# Designing a nanobody against ribosomal protein mL53

The nanobody covered a surface of large ribosomal subunit protein mL53 where a helix, strands and loops came together, presenting aromatic and aliphatic side chains alongside arginines. All structures and effects described here came from a structural model, so they are plausible predictions that no experiment has checked.

Target sequence: MAAGRRVALRAVRDVTVRFCPFDGNVRSVREFLAAIGTEKARLTNSNCQIVADVRHDTSEPVVNVTFNDGEKLTMKGTNLTFKELISFFSERCAMKGDPQAQETMVSK

Starting nanobody: QLQLVESGGGLVQAGGSMRLSCAASGSISGYLTGWHRQAPGKQRELVAAIDDVIPLYDDSVKGRFTISRDNTKNTVYLQMNSLKVEDTAVYYCARLDYDLGNKIYWGQGTQVTVSS

The predicted pose of the binder on its target:
Amino acid sequence: MAAGRRVALRAVRDVTVRFCPFDGNVRSVREFLAAIGTEKARLTNSNCQIVADVRHDTSEPVVNVTFNDGEKLTMKGTNLTFKELISFFSERCAMKGDPQAQETMVSK
Amino acid sequence: QLQLVESGGGLVQAGGSMRLSCAASGSISGYLTGWHRQAPGKQRELVAAIDDVIPLYDDSVKGRFTISRDNTKNTVYLQMNSLKVEDTAVYYCARLDYDLGNKIYWGQGTQVTVSS
């Protein structure tokens, strides 16, 4: 289980992951939060703020990313798998010149 | 049938500390286990939860409460520090079983009362 995907946060200013932990549709966003919150990931950008916004109001799971250039990415997690969340996130990081994000996109 | 047994509740002065335990009759590995609380006249609300991935906290308890587990004892703990009167509630252990249609098992609850 420790052999998860390598994640880079060099282009990322902050990430907020909102979800209701006891809802059944949130496993993908919980796994995403864990993947970006690893020591390896955080060492790529110690200034990136990662926030878990834990709810108990049945609200839909959402990942909000703000990049250093001000661009925002919103991923609604209800119908996205963990792999899809990582793929969309890494694609945007790669477009912003993060070479490690490019490695993540081609990893199998 | 899975059973969850809470212990450790009681009376405490504001600013004090208390530790709750939730002993499960089966493995907690691979499941989300945590604590909800219900104050008089309010809806039951999430406090903290933990699984194989990361611990999670409601904003109202971040920095004051710590959830942990011991998989060898099938037990989840909630360390509550800097307690406030508004933390007064019945605290329930809960476990979410994704494999059983997202069934939530609940304990019977333990009363925590914080006096000013």

Numbering is sequential along each chain and follows no antibody scheme. On the target, P21, F22 and G24 lay in a loop, R27, R30, L33 and A34 in a helix, and F19, A52 and V54 in strands. Each step changed the reference, meaning the best design so far, which at first was the starting nanobody.

## The target's F22 loop and neighbouring strands

Step 1 combined G34->K in CDR1 with Y57->P in CDR2, and was predicted to be very harmful. Binder G34 had only grazed target F22, as binder Y57 had target V54, and the variant could not be placed reliably on the target. Lysine may have crowded a spot suited to glycine, or proline may have distorted the CDR2 backbone.

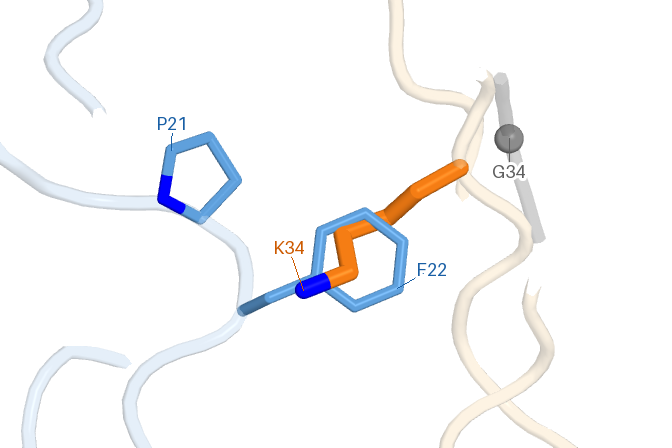
G34->K laid onto the earlier design's pose near target P21 and F22, with the old side chain gray, the new one orange and target residues blue. Here and below, any dashes link polar atoms that lie close in one sampled model; the text goes by what most predictions agree on, which may be fewer bonds.

In step 2, L56->W in CDR2 and A94->W in CDR3 sent computed binding sharply down. Binder L56 had rested against target F19, P21 and V54, and binder A94 against target F22. No dependable arrangement emerged with the tryptophans. Both sites were hydrophobic, so excess bulk at one or both was a likely cause.

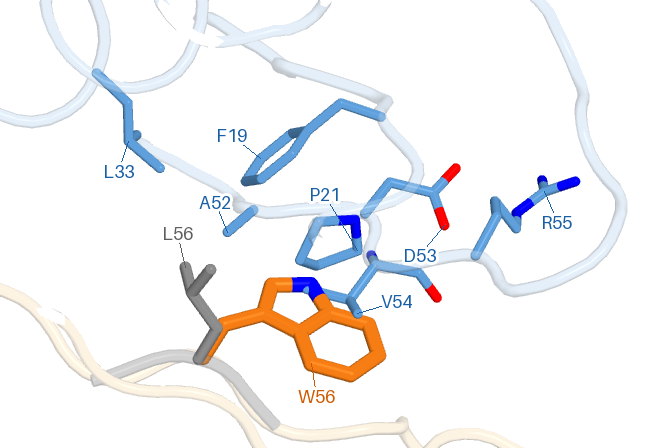
L56->W laid onto the earlier design's pose, among target residues including F19, P21, L33 and V54.

Step 3 made the CDR3 changes A94->S and I104->F, and came out far behind in the prediction. Both original side chains had touched target F22, while the variant's position was uncertain. Serine put a polar hydroxyl where a nonpolar ring had been nestled, and phenylalanine needed more room than isoleucine. Either could have spoiled the fit.

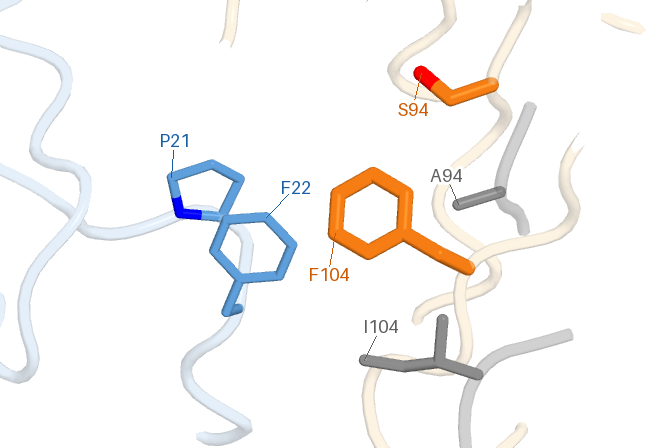
A94->S and I104->F beside target P21 and F22.

The single CDR2 change of step 4, L56->V, was predicted to be harmless but brought no gain, so it was not kept. Valine reached target F19, P21 and V54 just as leucine had. This hydrophobic patch apparently accepted a somewhat shorter aliphatic side chain.

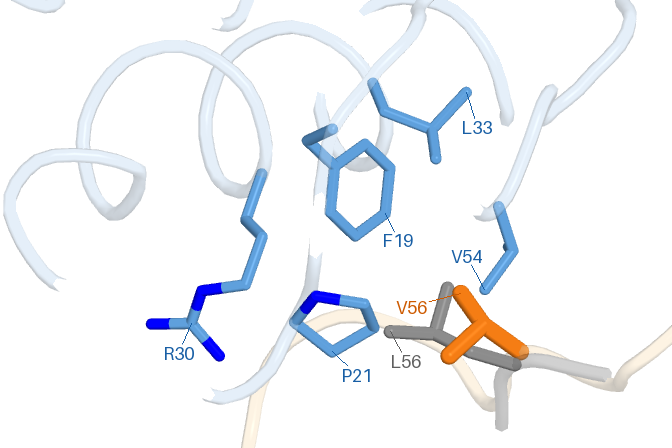
L56->V with target F19, P21, R30, L33 and V54.

Step 5 paired L32->I in CDR1 with L96->D in CDR3, which was expected to hurt badly. Binder L32 had lain against target P21 and F22, and binder L96 against target F22. The variant had no trustworthy bound structure. Burying a carboxylate against a phenyl ring is costly, which made aspartate the natural suspect, although isoleucine's different branching could also have mattered.

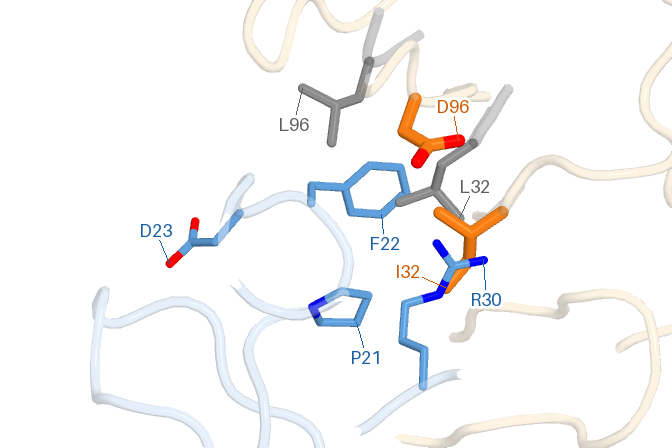
L32->I and L96->D near target P21, F22, D23 and R30.

Step 6 tried L96->P alone, and this was predicted to weaken binding greatly. The leucine that had met target F22 was gone, and the model no longer settled on a placement. Proline is shorter, lacks a backbone NH and restricts the chain, so it may have altered the shape of CDR3 as well as its packing.

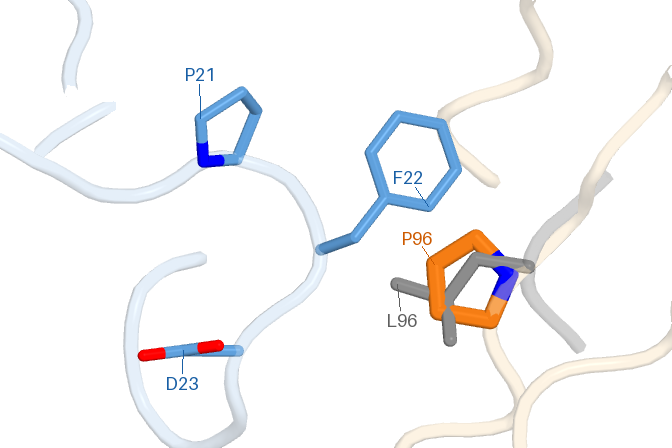
L96->P next to target P21, F22 and D23.

## The rim of the interface

With L100->D in CDR3, step 7 left computed binding about level, and the reference stayed as it was. Neither side chain kept up a contact with the target, which probably explained why so different a residue was tolerated. Elsewhere, binder L56 picked up a contact with target R30, to no evident benefit.

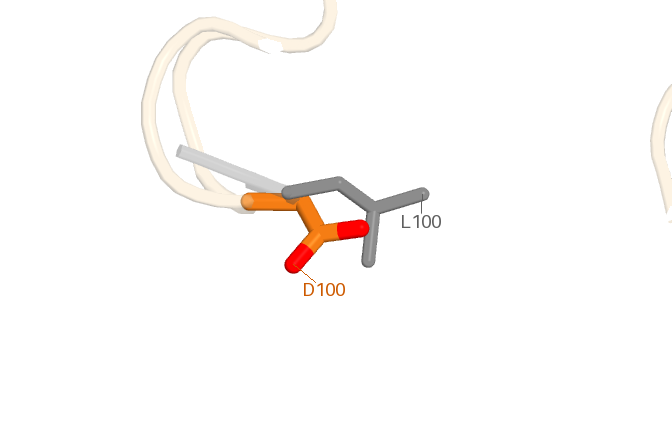
L100->D, with no target residue close enough to be drawn.

In step 8, Y57->M in CDR2 was predicted to be harmful. The tyrosine had merely brushed target V54, yet the methionine variant could not be positioned with confidence. So faint a contact did not explain the loss; the ring may have supported the nanobody's own structure.

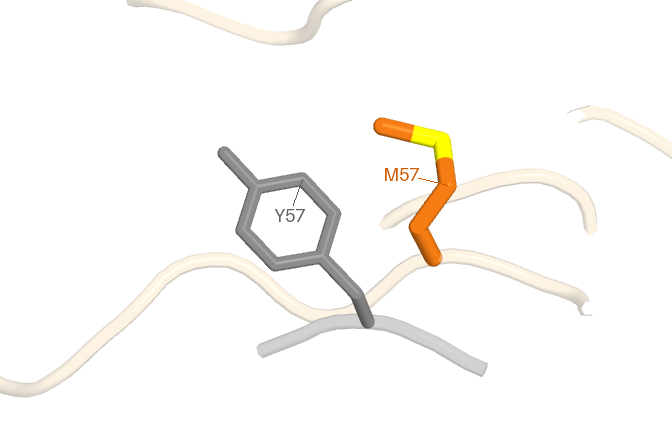
Y57->M, with no target residue within drawing range.

Step 9 joined I28->V in CDR1 to N102->G in CDR3 and came out behind in the prediction. Binder I28 had made no lasting contact, whereas binder N102 had leaned on target G24. The variant's own contacts were unresolved. Glycine may have given up that packing and loosened CDR3, though an internal effect of the valine remained possible.

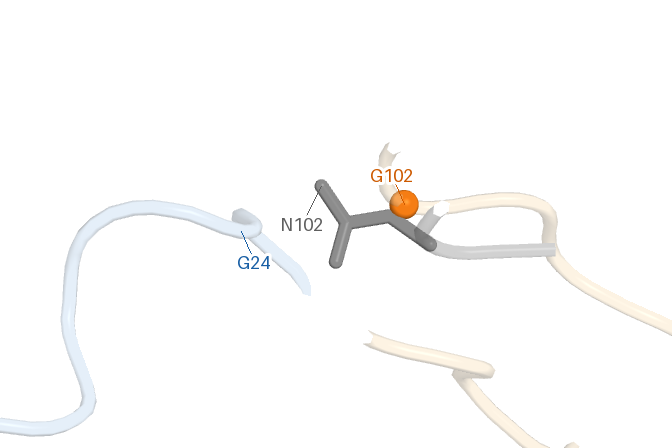
N102->G beside target G24.

## The target's helix

Step 10 introduced I54->V in CDR2 and N102->S in CDR3, and computed binding went down. Binder I54 had covered L33 and A34 on the target's helix, and binder N102 had met target G24. No reliable complex was obtained. Both replacements were shorter and might have fallen short of their partners, but their effects could not be separated.

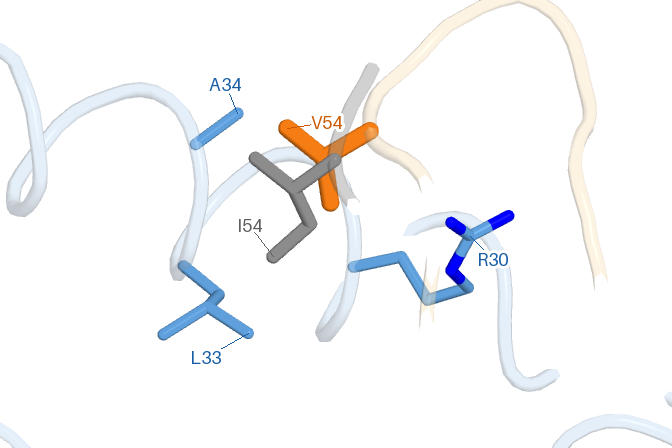
I54->V with target R30, L33 and A34.

The pair in step 11, I54->F and L96->V, was expected to hurt. Binder I54 had sat on target L33 and A34, and binder L96 on target F22; where the variant sat was unclear. A rigid ring may have fitted the helix poorly, or valine may have left target F22 less well covered.

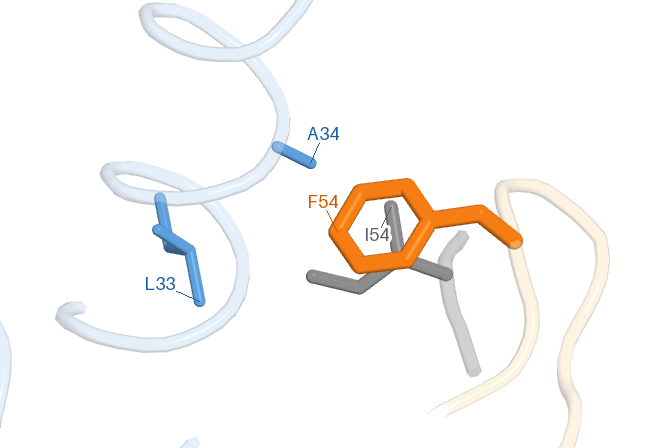
I54->F beside target L33 and A34.

Step 12 combined L32->Y in CDR1 with Y98->D in CDR3, came out about even in the prediction, and was not kept. Binder Y32 retained leucine's contacts with target P21 and F22 and extended to target F19 and R30. Binder Y98 had hydrogen-bonded to target R30; aspartate formed a salt bridge there instead, and also met target R27 through packing and a backbone hydrogen bond. Binder I54 reached target G37, but binder D51 lost its salt bridge to target R30. The gains and that loss may have cancelled.

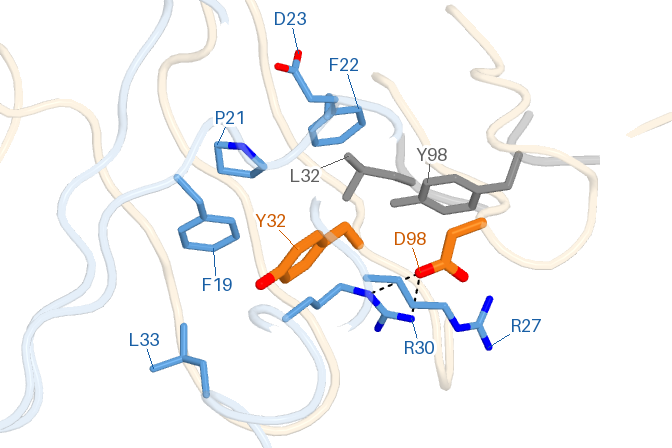
L32->Y and Y98->D among target residues including F19, P21, F22, R27 and R30.

Step 13 made Y98->D alone, which was predicted to strengthen binding and became the new reference. In place of tyrosine's hydrogen bond to target R30, the aspartate formed salt bridges with target R27 and R30. A negative charge appeared well matched to these arginines, about a helical turn apart. The comparison also suggested that L32->Y had offset this benefit in step 12, despite touching more of the target.

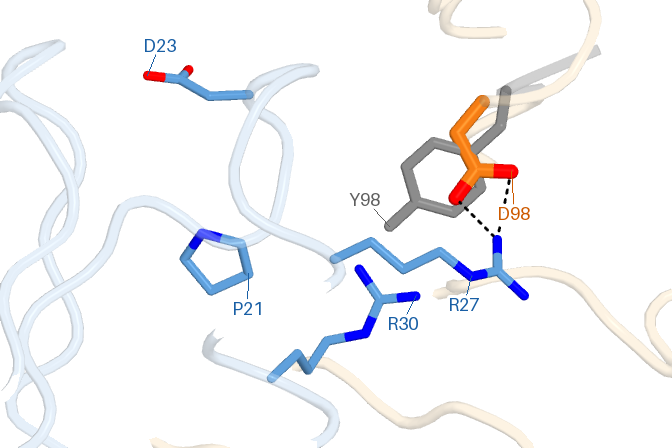
Y98->D with target P21, D23, R27 and R30.

## CDR2 and CDR3 across the helix, loop and strands

In step 14, L56->I was applied to the reference carrying D98, and computed binding fell steeply. Binder L56 had contacted target F19, P21 and V54, but the isoleucine variant found no convincing placement. The contacts offered no explanation: isoleucine is the same size as leucine, and valine, which also branches next to the backbone, had been tolerated.

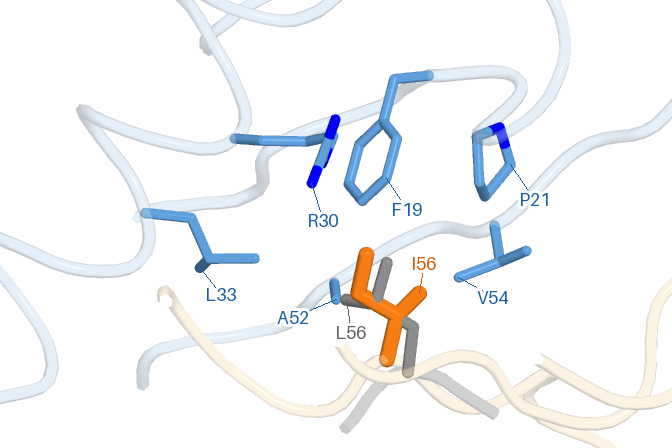
L56->I among target residues including F19, P21, L33 and V54.

Step 15 brought D51->E and I54->L into CDR2, a pair that was predicted to be helpful and was carried forward. Binder E51 preserved the salt bridge to target R30 with a longer side chain. Binder L54 stayed on target L33 but no longer touched target A34. Elsewhere, binder D58 gained a hydrogen bond to target H56, and binder D99 a salt bridge to target R27. These distant gains suggested a small shift in how the nanobody sat, for which neither change could be credited alone.

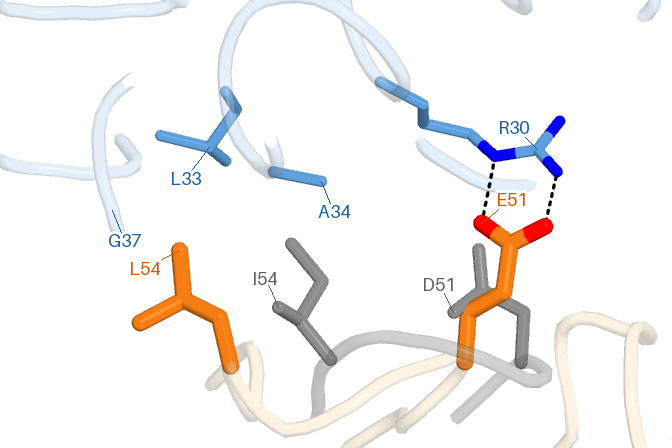
D51->E and I54->L near target R30, L33, A34 and G37.

Step 16 tested L96->P on this updated reference, where it was predicted to be very harmful. Proline still touched target F22, as leucine had, but binder D58 lost its hydrogen bond to target H56 and binder N102 came away from target G24. As in step 6, a distorted CDR3 backbone was a reasonable inference, here with effects well beyond the changed residue.

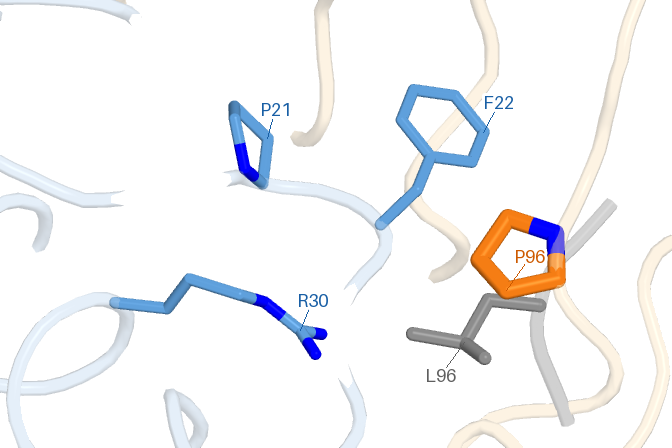
L96->P with target P21, F22 and R30.

Step 17 combined P55->T and L56->I in CDR2, came out far ahead in the prediction, and became the reference. Binder position 55 had no persistent target contact before or after. Binder I56 lay against target F19 and P21, as leucine had in the preceding reference, and binder K62 in the framework gained a hydrogen bond to the backbone of target A52. Removing proline may have freed CDR2 to accommodate the isoleucine that had fared so badly in step 14. However, binder E51 and L54 had also arrived since then, so P55->T was not isolated as the cause.

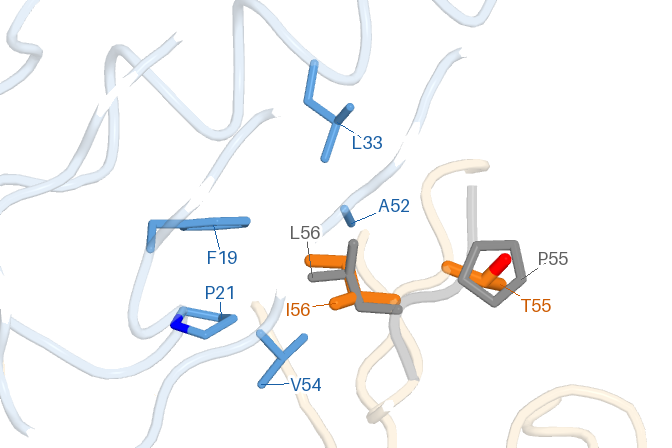
P55->T and L56->I with target F19, P21, L33, A52 and V54.

## The whole interface

The best design was that of step 17, carrying D51->E, I54->L, P55->T, L56->I and Y98->D. Its computed binding was far above that of the starting nanobody, and its interface was modelled with confidence.

Final nanobody: QLQLVESGGGLVQAGGSMRLSCAASGSISGYLTGWHRQAPGKQRELVAAIEDVLTIYDDSVKGRFTISRDNTKNTVYLQMNSLKVEDTAVYYCARLDDDLGNKIYWGQGTQVTVSS

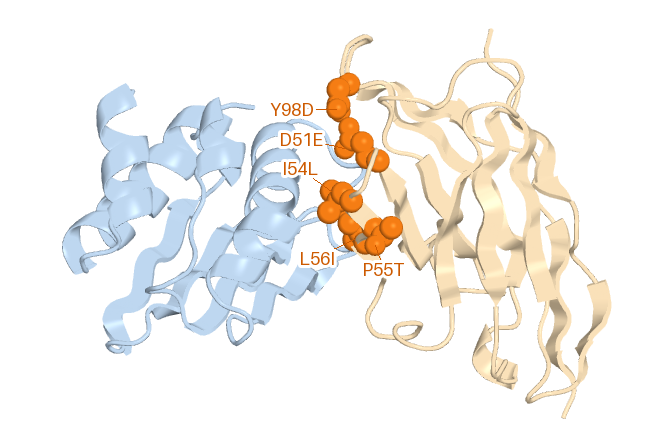
The final complex, with the target pale blue, the binder pale orange and side chains that differ from the start as orange spheres.

The predictions favored a close, largely nonpolar fit around target P21 and F22, supplied by binder L32, H36, L46, A94, L96 and I104. Beside it, they favored medium-sized aliphatic residues at binder position 56, against target F19 and P21, and at binder position 54, against target L33. The choice between leucine and isoleucine at position 56 appeared to depend on the rest of CDR2.

Opposite target R27 and R30, the predictions favored acidic side chains: binder E51, D98 and D99, of which D98 had the most direct support. At the edges, binder Q43, E45, L46 and D58 engaged target H56, binder K62 bonded to the backbone of target A52, and binder N102 rested on target G24. Binder D59 remained near the like-charged target D53, and no step tested it.

The clearest things to avoid in the binder were proline at 96 and methionine in place of Y57. Paired changes also cast doubt on lysine at 34, tryptophan at 56 or 94, phenylalanine at 54 or 104, polar replacements at 94 or 96, and shorter residues at 102. Overall, the predictions favored leaving the packing around target F22 intact, meeting the helix's arginines with carboxylates, and adjusting neighbouring CDR2 residues together.